The target, a DUF3168 domain-containing protein from an Alphaproteobacteria bacterium: MSADSAWDVQTAIYSRLSGTSALTALLAAGAAGVCDHVPEGMAFPYVVLSTLQAQPGDTQQTHGYDITLSIASYSRGEGMKELRGIMAAIYDTLHDASFSVPNQTLILCRQLSSETQLEQDGVTRAGLQRFRIITEPV

The starting design, a 74-residue helical minibinder: DELISIVKEMPPDEVLSEETKERLLKYFLRHLKNKEEIKEFIKEIREEIEERNFGKDMREFLEEVIKKLEEKLQ

In silico complex, binder last:
Amino acid sequence: MSADSAWDVQTAIYSRLSGTSALTALLAAGAAGVCDHVPEGMAFPYVVLSTLQAQPGDTQQTHGYDITLSIASYSRGEGMKELRGIMAAIYDTLHDASFSVPNQTLILCRQLSSETQLEQDGVTRAGLQRFRIITEPV
Amino acid sequence: DELISIVKEMPPDEVLSEETKERLLKYFLRHLKNKEEIKEFIKEIREEIEERNFGKDMREFLEEVIKKLEEKLQ
């Protein structure tokens, strides 16, 4: 299964999240705080699109995509308020959303799950949200 | 890989926009290739409705899906 077949979807999600002021105003680096890889030295809080999983058997030529995307949020604020605010903004931005995907028609984008955890450093809180995204070719 | 997984993942109190409902209905209709697949999907949807206490919005959407699929069997 080629990760390239899902790149258009990840690019569209990245563009939508980084263009949403309700989310980026909560991040220390604003829109730059939405990342597609784990950054070195990024100021907290920030968001990473951490994993893209495509369904077996998908091809760009004959089928759309049925993708699970993981989005991780990281916070060092006191308590859970900062992290949950970021997670809510991500949810509001993506759940049941309509947006353009290059060369694809968006069928469904919805949150499958959310969870939080305290990282092993004892001070960083992470939120993990998983979304199902279904597209088909234009 | 199964269309029913889309239904199974919905919480009972899910509310979908009308745009999403319309796109999903068209998606289901396109991806059911023959009358046997249509009959099986209808059966699966009915089992989900019977087993889960869906809210009004989701139940109405799923019943509309069944109606459109039954029309396709005609």

The site lies along the target's strands, where hydrophobic I107, L108, L112 and I134 sit among charged D66, R110, R132 and E136. Loops carrying Q60, H95, D96 and S98 border it. The binder meets this surface with helix 1, helix 2 and the loop between them. All structures and effects described here come from prediction, not from measurement. Each variant is compared with the parent, the best design up to that point, and edits always refer to the binder.

We begin with I6Y+E9W+P11D. In helix 1, I6 rests on target I134, while E9 lies against L112, forms a salt bridge with R132 and hydrogen-bonds to R110 through its backbone. Loop residue P11 only grazes R110. The variant is predicted to diminish binding sharply. It has no reliable placement on the target, perhaps because two bulky rings crowd the interface and the salt bridge is gone.

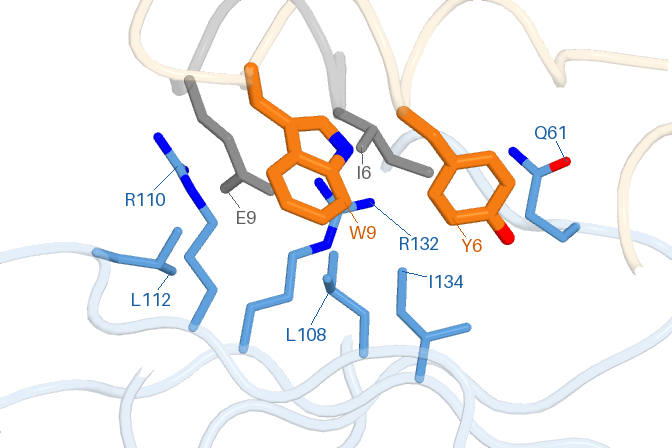
E9W and I6Y near target R110, L112, R132 and I134, with old side chains gray, new ones orange and target residues blue. Here and below, any dashes link polar atoms that lie close in one sampled model; the text goes by what most predictions agree on, which may be fewer bonds.

Next is E14D+R23L+Y27H. Loop residue E14 hydrogen-bonds to target H95 and pairs with R110. In helix 2, R23 bonds to target S98 and the backbone of L106 and I107, and Y27 covers I107 and I134. A much weaker binder is expected, and its position is uncertain. Leucine cannot make arginine's side-chain hydrogen bonds, though any of the edits could be responsible.

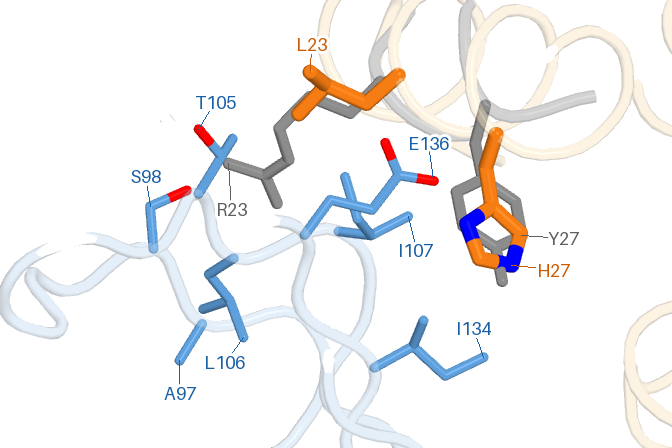
R23L and Y27H beside target S98, L106, I107 and I134.

E14I+S17M+R23P+R30N again replaces E14 and R23, along with S17, which hydrogen-bonds to target D96, and R30, which pairs with target E136. This is computed to be highly unfavorable. No convincing complex emerges, plausibly because several polar anchors vanish and proline disrupts helix 2.

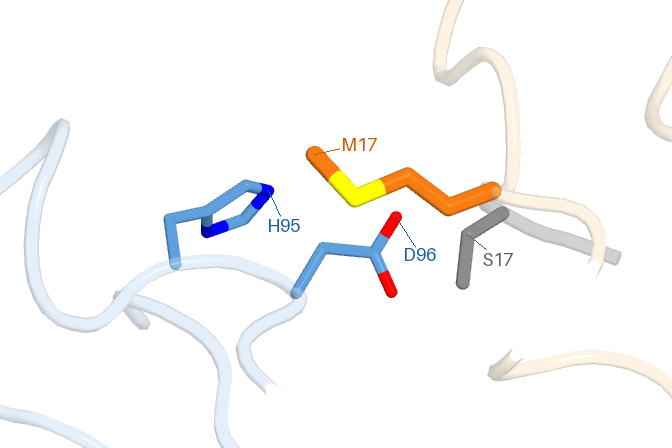
S17M near target H95 and D96, with the variant overlaid on the parent's pose.

D1L+E9D+Y27I alters D1, which brushes target Q55, together with E9 at target R132 and Y27 over I107 and I134. The edits are expected to reduce affinity, and the binding mode is unresolved. Aspartate keeps the charge but may lack the reach, while isoleucine offers less surface than a ring.

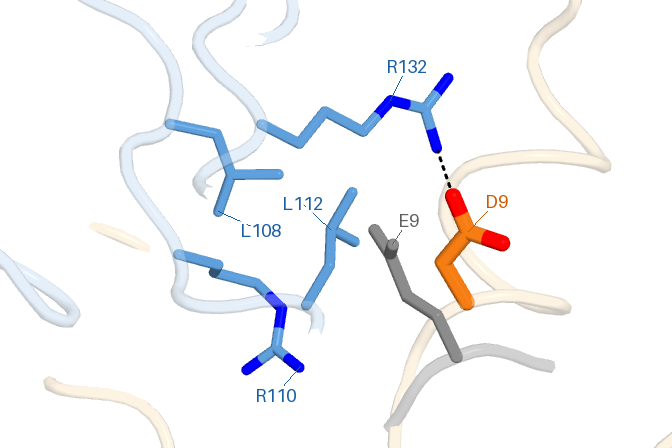
E9D among target L108, R110, L112 and R132.

E48L changes a helix 3 residue with no stable target contact. Predicted binding is about the same. The leucine also stays clear of the target, which likely explains the indifference.

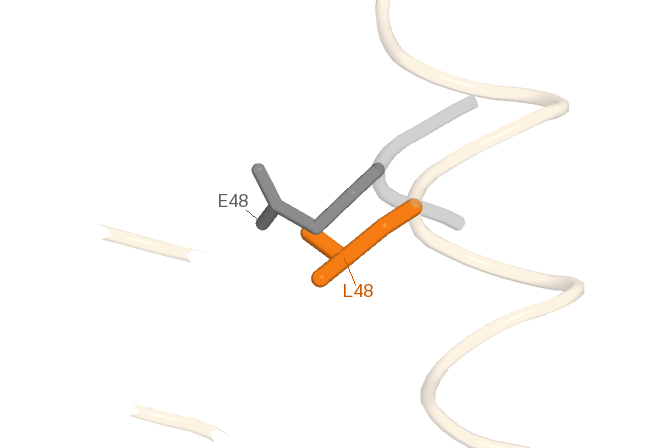
E48L, with no target residue near enough to draw.

R23A+L24M+Y27F edits the face of helix 2, where R23 bonds to the target's backbone, L24 touches L108 and Y27 covers I107 and I134. The combination is predicted to diminish binding greatly, leaving no trustworthy pose. Alanine is the most drastic substitution, so the loss of R23 is the natural suspect, though it is not isolated.

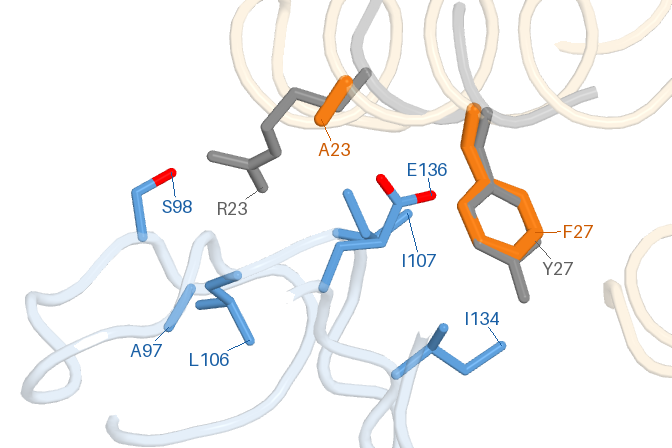
Y27F and R23A near target S98, L106, I107 and I134.

In L16N+S17V+Y27R, the old L16 skims target D96, S17 hydrogen-bonds to it, and Y27 lies on the target's isoleucines. The variant is expected to be a far weaker binder, and cannot be docked with confidence. Valine has no hydroxyl to offer D96, and arginine probably suits the hydrophobic patch poorly.

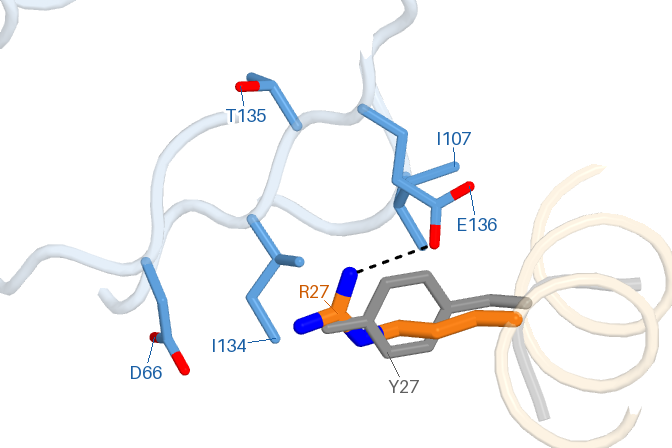
Y27R near target I107, I134 and E136.

E2Y replaces a helix 1 glutamate that has no lasting contact with the target. It is predicted to boost binding. The tyrosine lies against target D66 and hydrogen-bonds to it, and binder M10 gains contact with L108. A ring with a hydroxyl probably suits this acidic spot better than another negative charge. This variant becomes the parent.

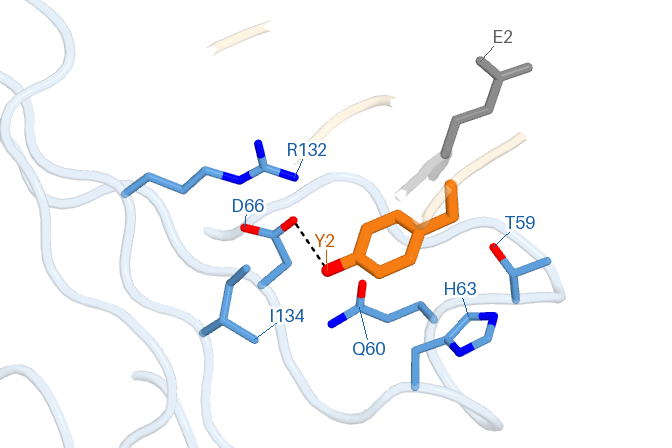
E2Y near target Q60, D66, R132 and I134.

H31Q edits a helix 2 histidine that touches target T62 and hydrogen-bonds to E136. The computed effect is neutral. Glutamine keeps the E136 bond and adds bonds to H63 and the T62 backbone, so one polar group apparently stands in for another. The parent stays.

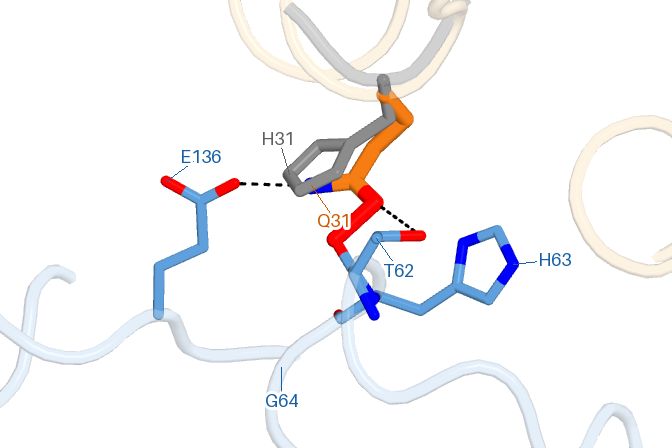
H31Q beside target T62, H63 and E136.

Consider S5G+E14K+E19Y+H31F. S5 hydrogen-bonds to target R132, E14 to H95 and H31 to E136, while E19 lightly touches S98. The set is expected to reduce affinity severely, and no dependable pose is found. Side-chain bonds are removed across the site, and lysine would put a positive charge beside target R110.

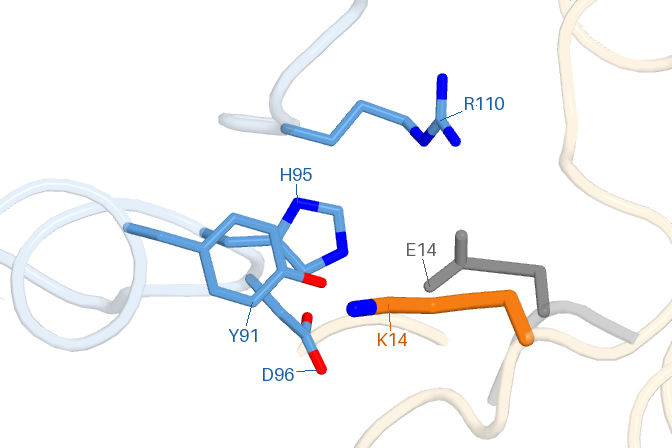
E14K near target H95, D96 and R110, superimposed on the parent's pose.

L16G removes a loop side chain that makes only glancing contact with target D96. It is computed to be strongly unfavorable. Binder E14 and V15 gain backbone bonds to target R110, as S5 does to R132, but E9 loses its bond to R110 and M10 leaves both L108 and R110. Leucine may hold the loop in shape, whereas flexible glycine lets it shift. A residue can matter with hardly any contact of its own.

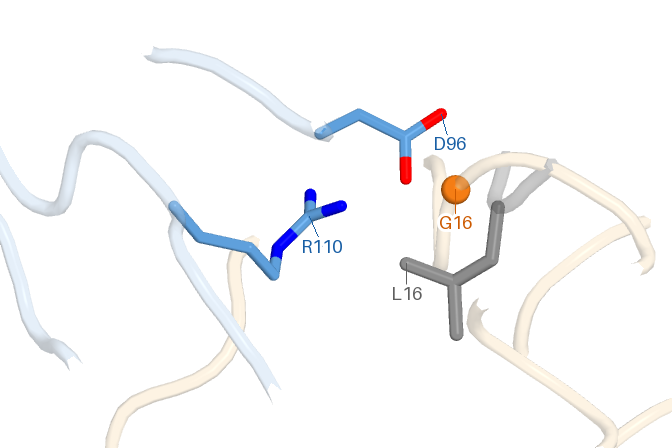
L16G near target D96 and R110.

D1S+K26G+Y27F changes two residues without stable target contacts, plus Y27, which in this parent lies on target I107, I134 and E136. The variant is expected to enhance affinity. Phenylalanine keeps the same partners, S1 and G26 remain unengaged, and binder S5 gains a backbone bond to target R132. The hydroxyl at 27 seems dispensable, but the contacts do not show which edit helps. All three pass into the new parent.

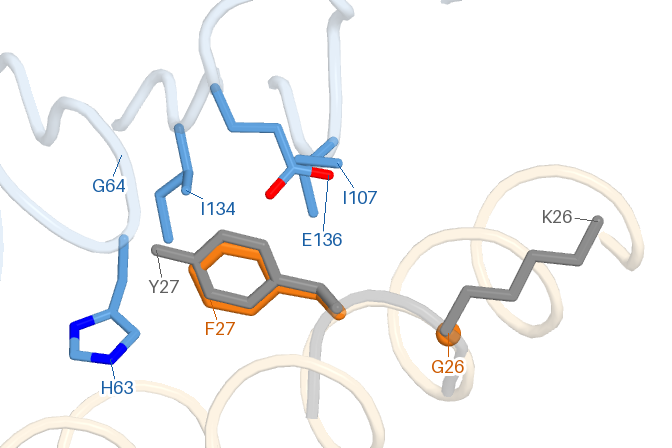
Y27F and K26G with target I107, I134 and E136.

M10E+E14Q+S17K+L24R replaces M10 on target L108 and R110, E14 at H95 and R110, S17 at D96 and L24 on L108. It is predicted to diminish binding by a wide margin. Binder E10 and E9 form new salt bridges with target R110, but Q14 keeps only the H95 bond, K17 abandons D96 and R23 loses I107. R24 also brings its positive charge near R110. The new ion pairs apparently cannot repay these losses.

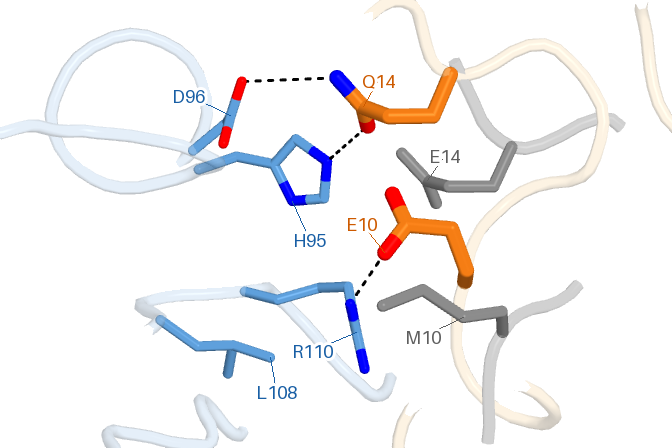
E14Q and M10E around target H95, L108 and R110.

H31Q+E48L+F54Y combines the histidine bonded to target E136 with two positions away from the interface. Expected affinity is essentially unchanged. Q31 retains the bond, and L48 and Y54 make no lasting contact. Binder S5 loses its bonds to target R132 and E9 its backbone bond to R110, suggesting that these are secondary.

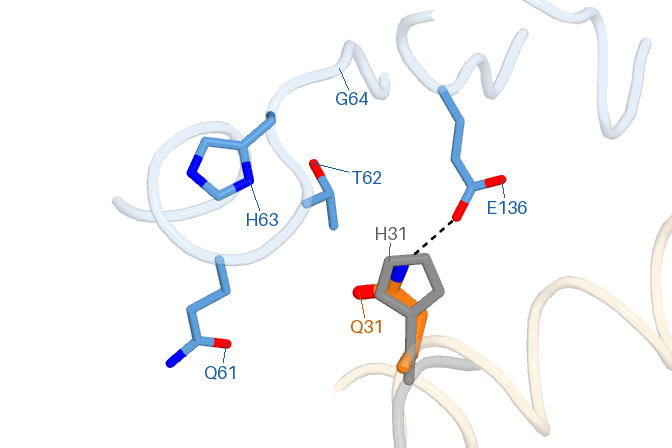
H31Q near target T62, H63 and E136.

M10I edits the loop methionine lying on target L108 and R110. Binding is predicted to hold about level. Isoleucine stays on R110, although both it and binder L24 lose L108. A sizeable hydrophobic side chain against R110 may be enough here.

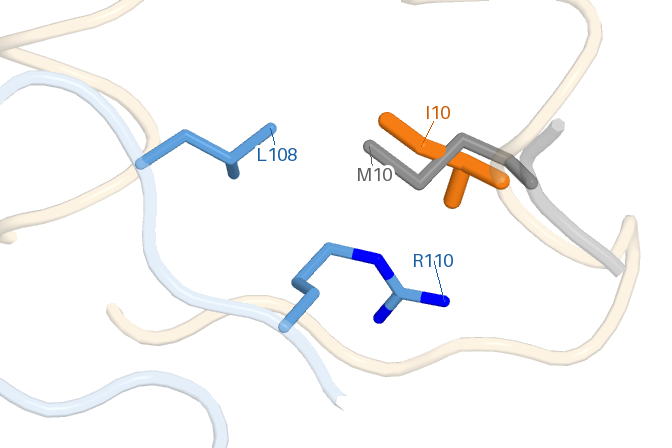
M10I beside target L108 and R110.

E22D+H31Q+K43R+E64R again changes the histidine at target E136, now with residues in helices 2, 3 and 4 that have no stable target contact. It is expected to be a stronger binder. Q31 bonds to target Q60 as well as E136, the other new residues stay unengaged, and S5 loses its backbone bond to R132. The Q60 bond may help, but H31Q was neutral alone, so the credit belongs to the set. All four edits are carried forward.

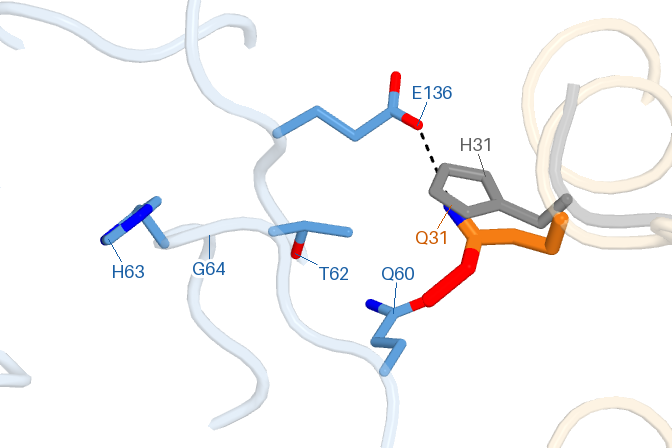
H31Q with target Q60, T62, H63 and E136.

I4A+N34S+E37Q alters positions in helix 1, a loop and helix 3, none in steady touch with the target. The set is computed to be neither favorable nor unfavorable. The replacements make no contacts either, and the loss of binder E9's backbone bond to target R110 again seems tolerable.

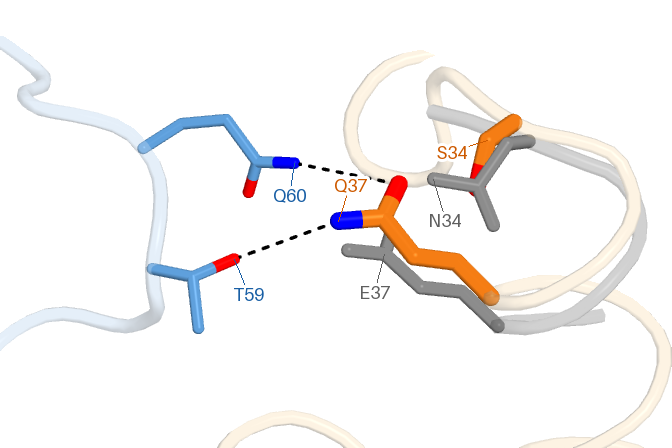
E37Q and N34S near target T59 and Q60.

E9A+M10V+E19S shortens E9 at target L112 and R132, M10 at L108 and R110, and E19, which in this parent hydrogen-bonds to S98. The edits are expected to reduce affinity substantially. S19 keeps its bond, but A9 retains only the backbone link to R110, and V10 scarcely reaches that arginine. The lost salt bridge and packing at 9 and 10 are the likely cause.

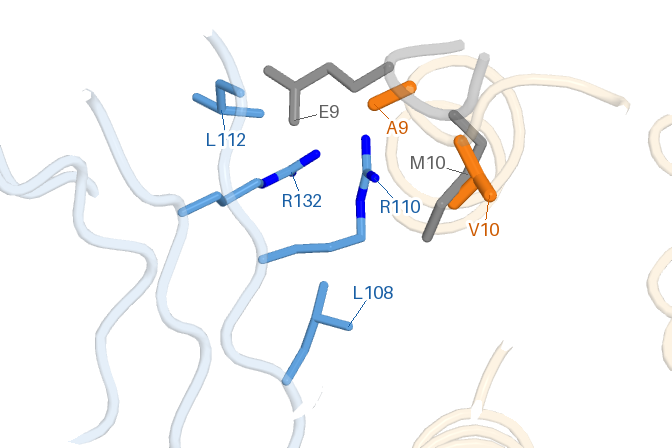
E9A and M10V facing target L108, R110, L112 and R132.

E14M replaces the glutamate that bonds to target H95 and pairs with R110. The edit is computed to be very unfavorable. Methionine touches both residues but makes neither polar interaction, and binder M10 slips off L108. This single edit suggests that filling the space is insufficient without the carboxylate.

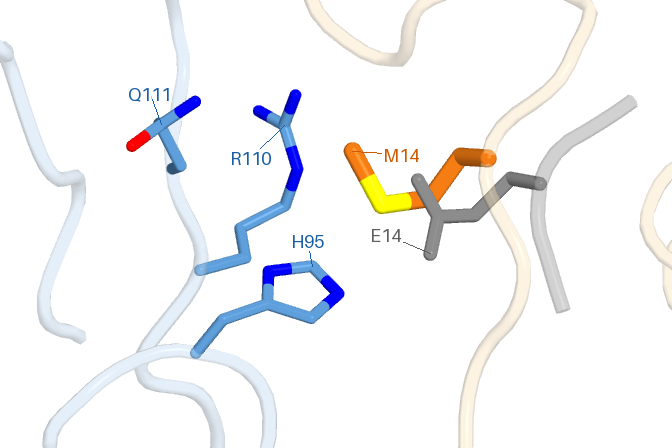
E14M beside target H95 and R110.

The best design overall is the parent carrying D1S+E2Y+E22D+K26G+Y27F+H31Q+K43R+E64R. It has a confidently modelled interface and is expected to be a far stronger binder than the start.

Its sequence: SYLISIVKEMPPDEVLSEETKDRLLGFFLRQLKNKEEIKEFIREIREEIEERNFGKDMREFLERVIKKLEEKLQ

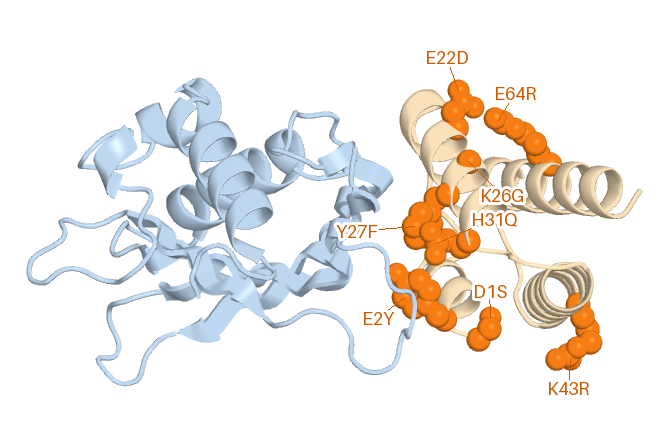
The final complex, with the target pale blue, the binder pale orange and side chains that differ from the start as orange spheres.

For this target, the predictions favor acidic side chains facing its arginines: binder E14 at R110 and H95, and E9 at R132. They also favor tyrosine at 2 beside target D66, and a leucine retained at 16, probably to support the loop. These preferences rest on single edits, except for E9. Methionine or isoleucine serves at 10, against target R110.

The remaining guidance comes mostly from combined edits and retained contacts, so it is less certain. The favored designs cover the target's hydrophobic patch with I6 and an aromatic ring at 27. They keep hydroxyls at 17 and 20 for target D96, arginine at 23 for S98 and the nearby backbone, and R30 with glutamine or histidine at 31 for E136. The predictions argue against glycine at 16, loss of the carboxylate at 14, shortening E9 or R23, and placing positive charge near target R110. Distant positions such as 48 appear to leave much more freedom.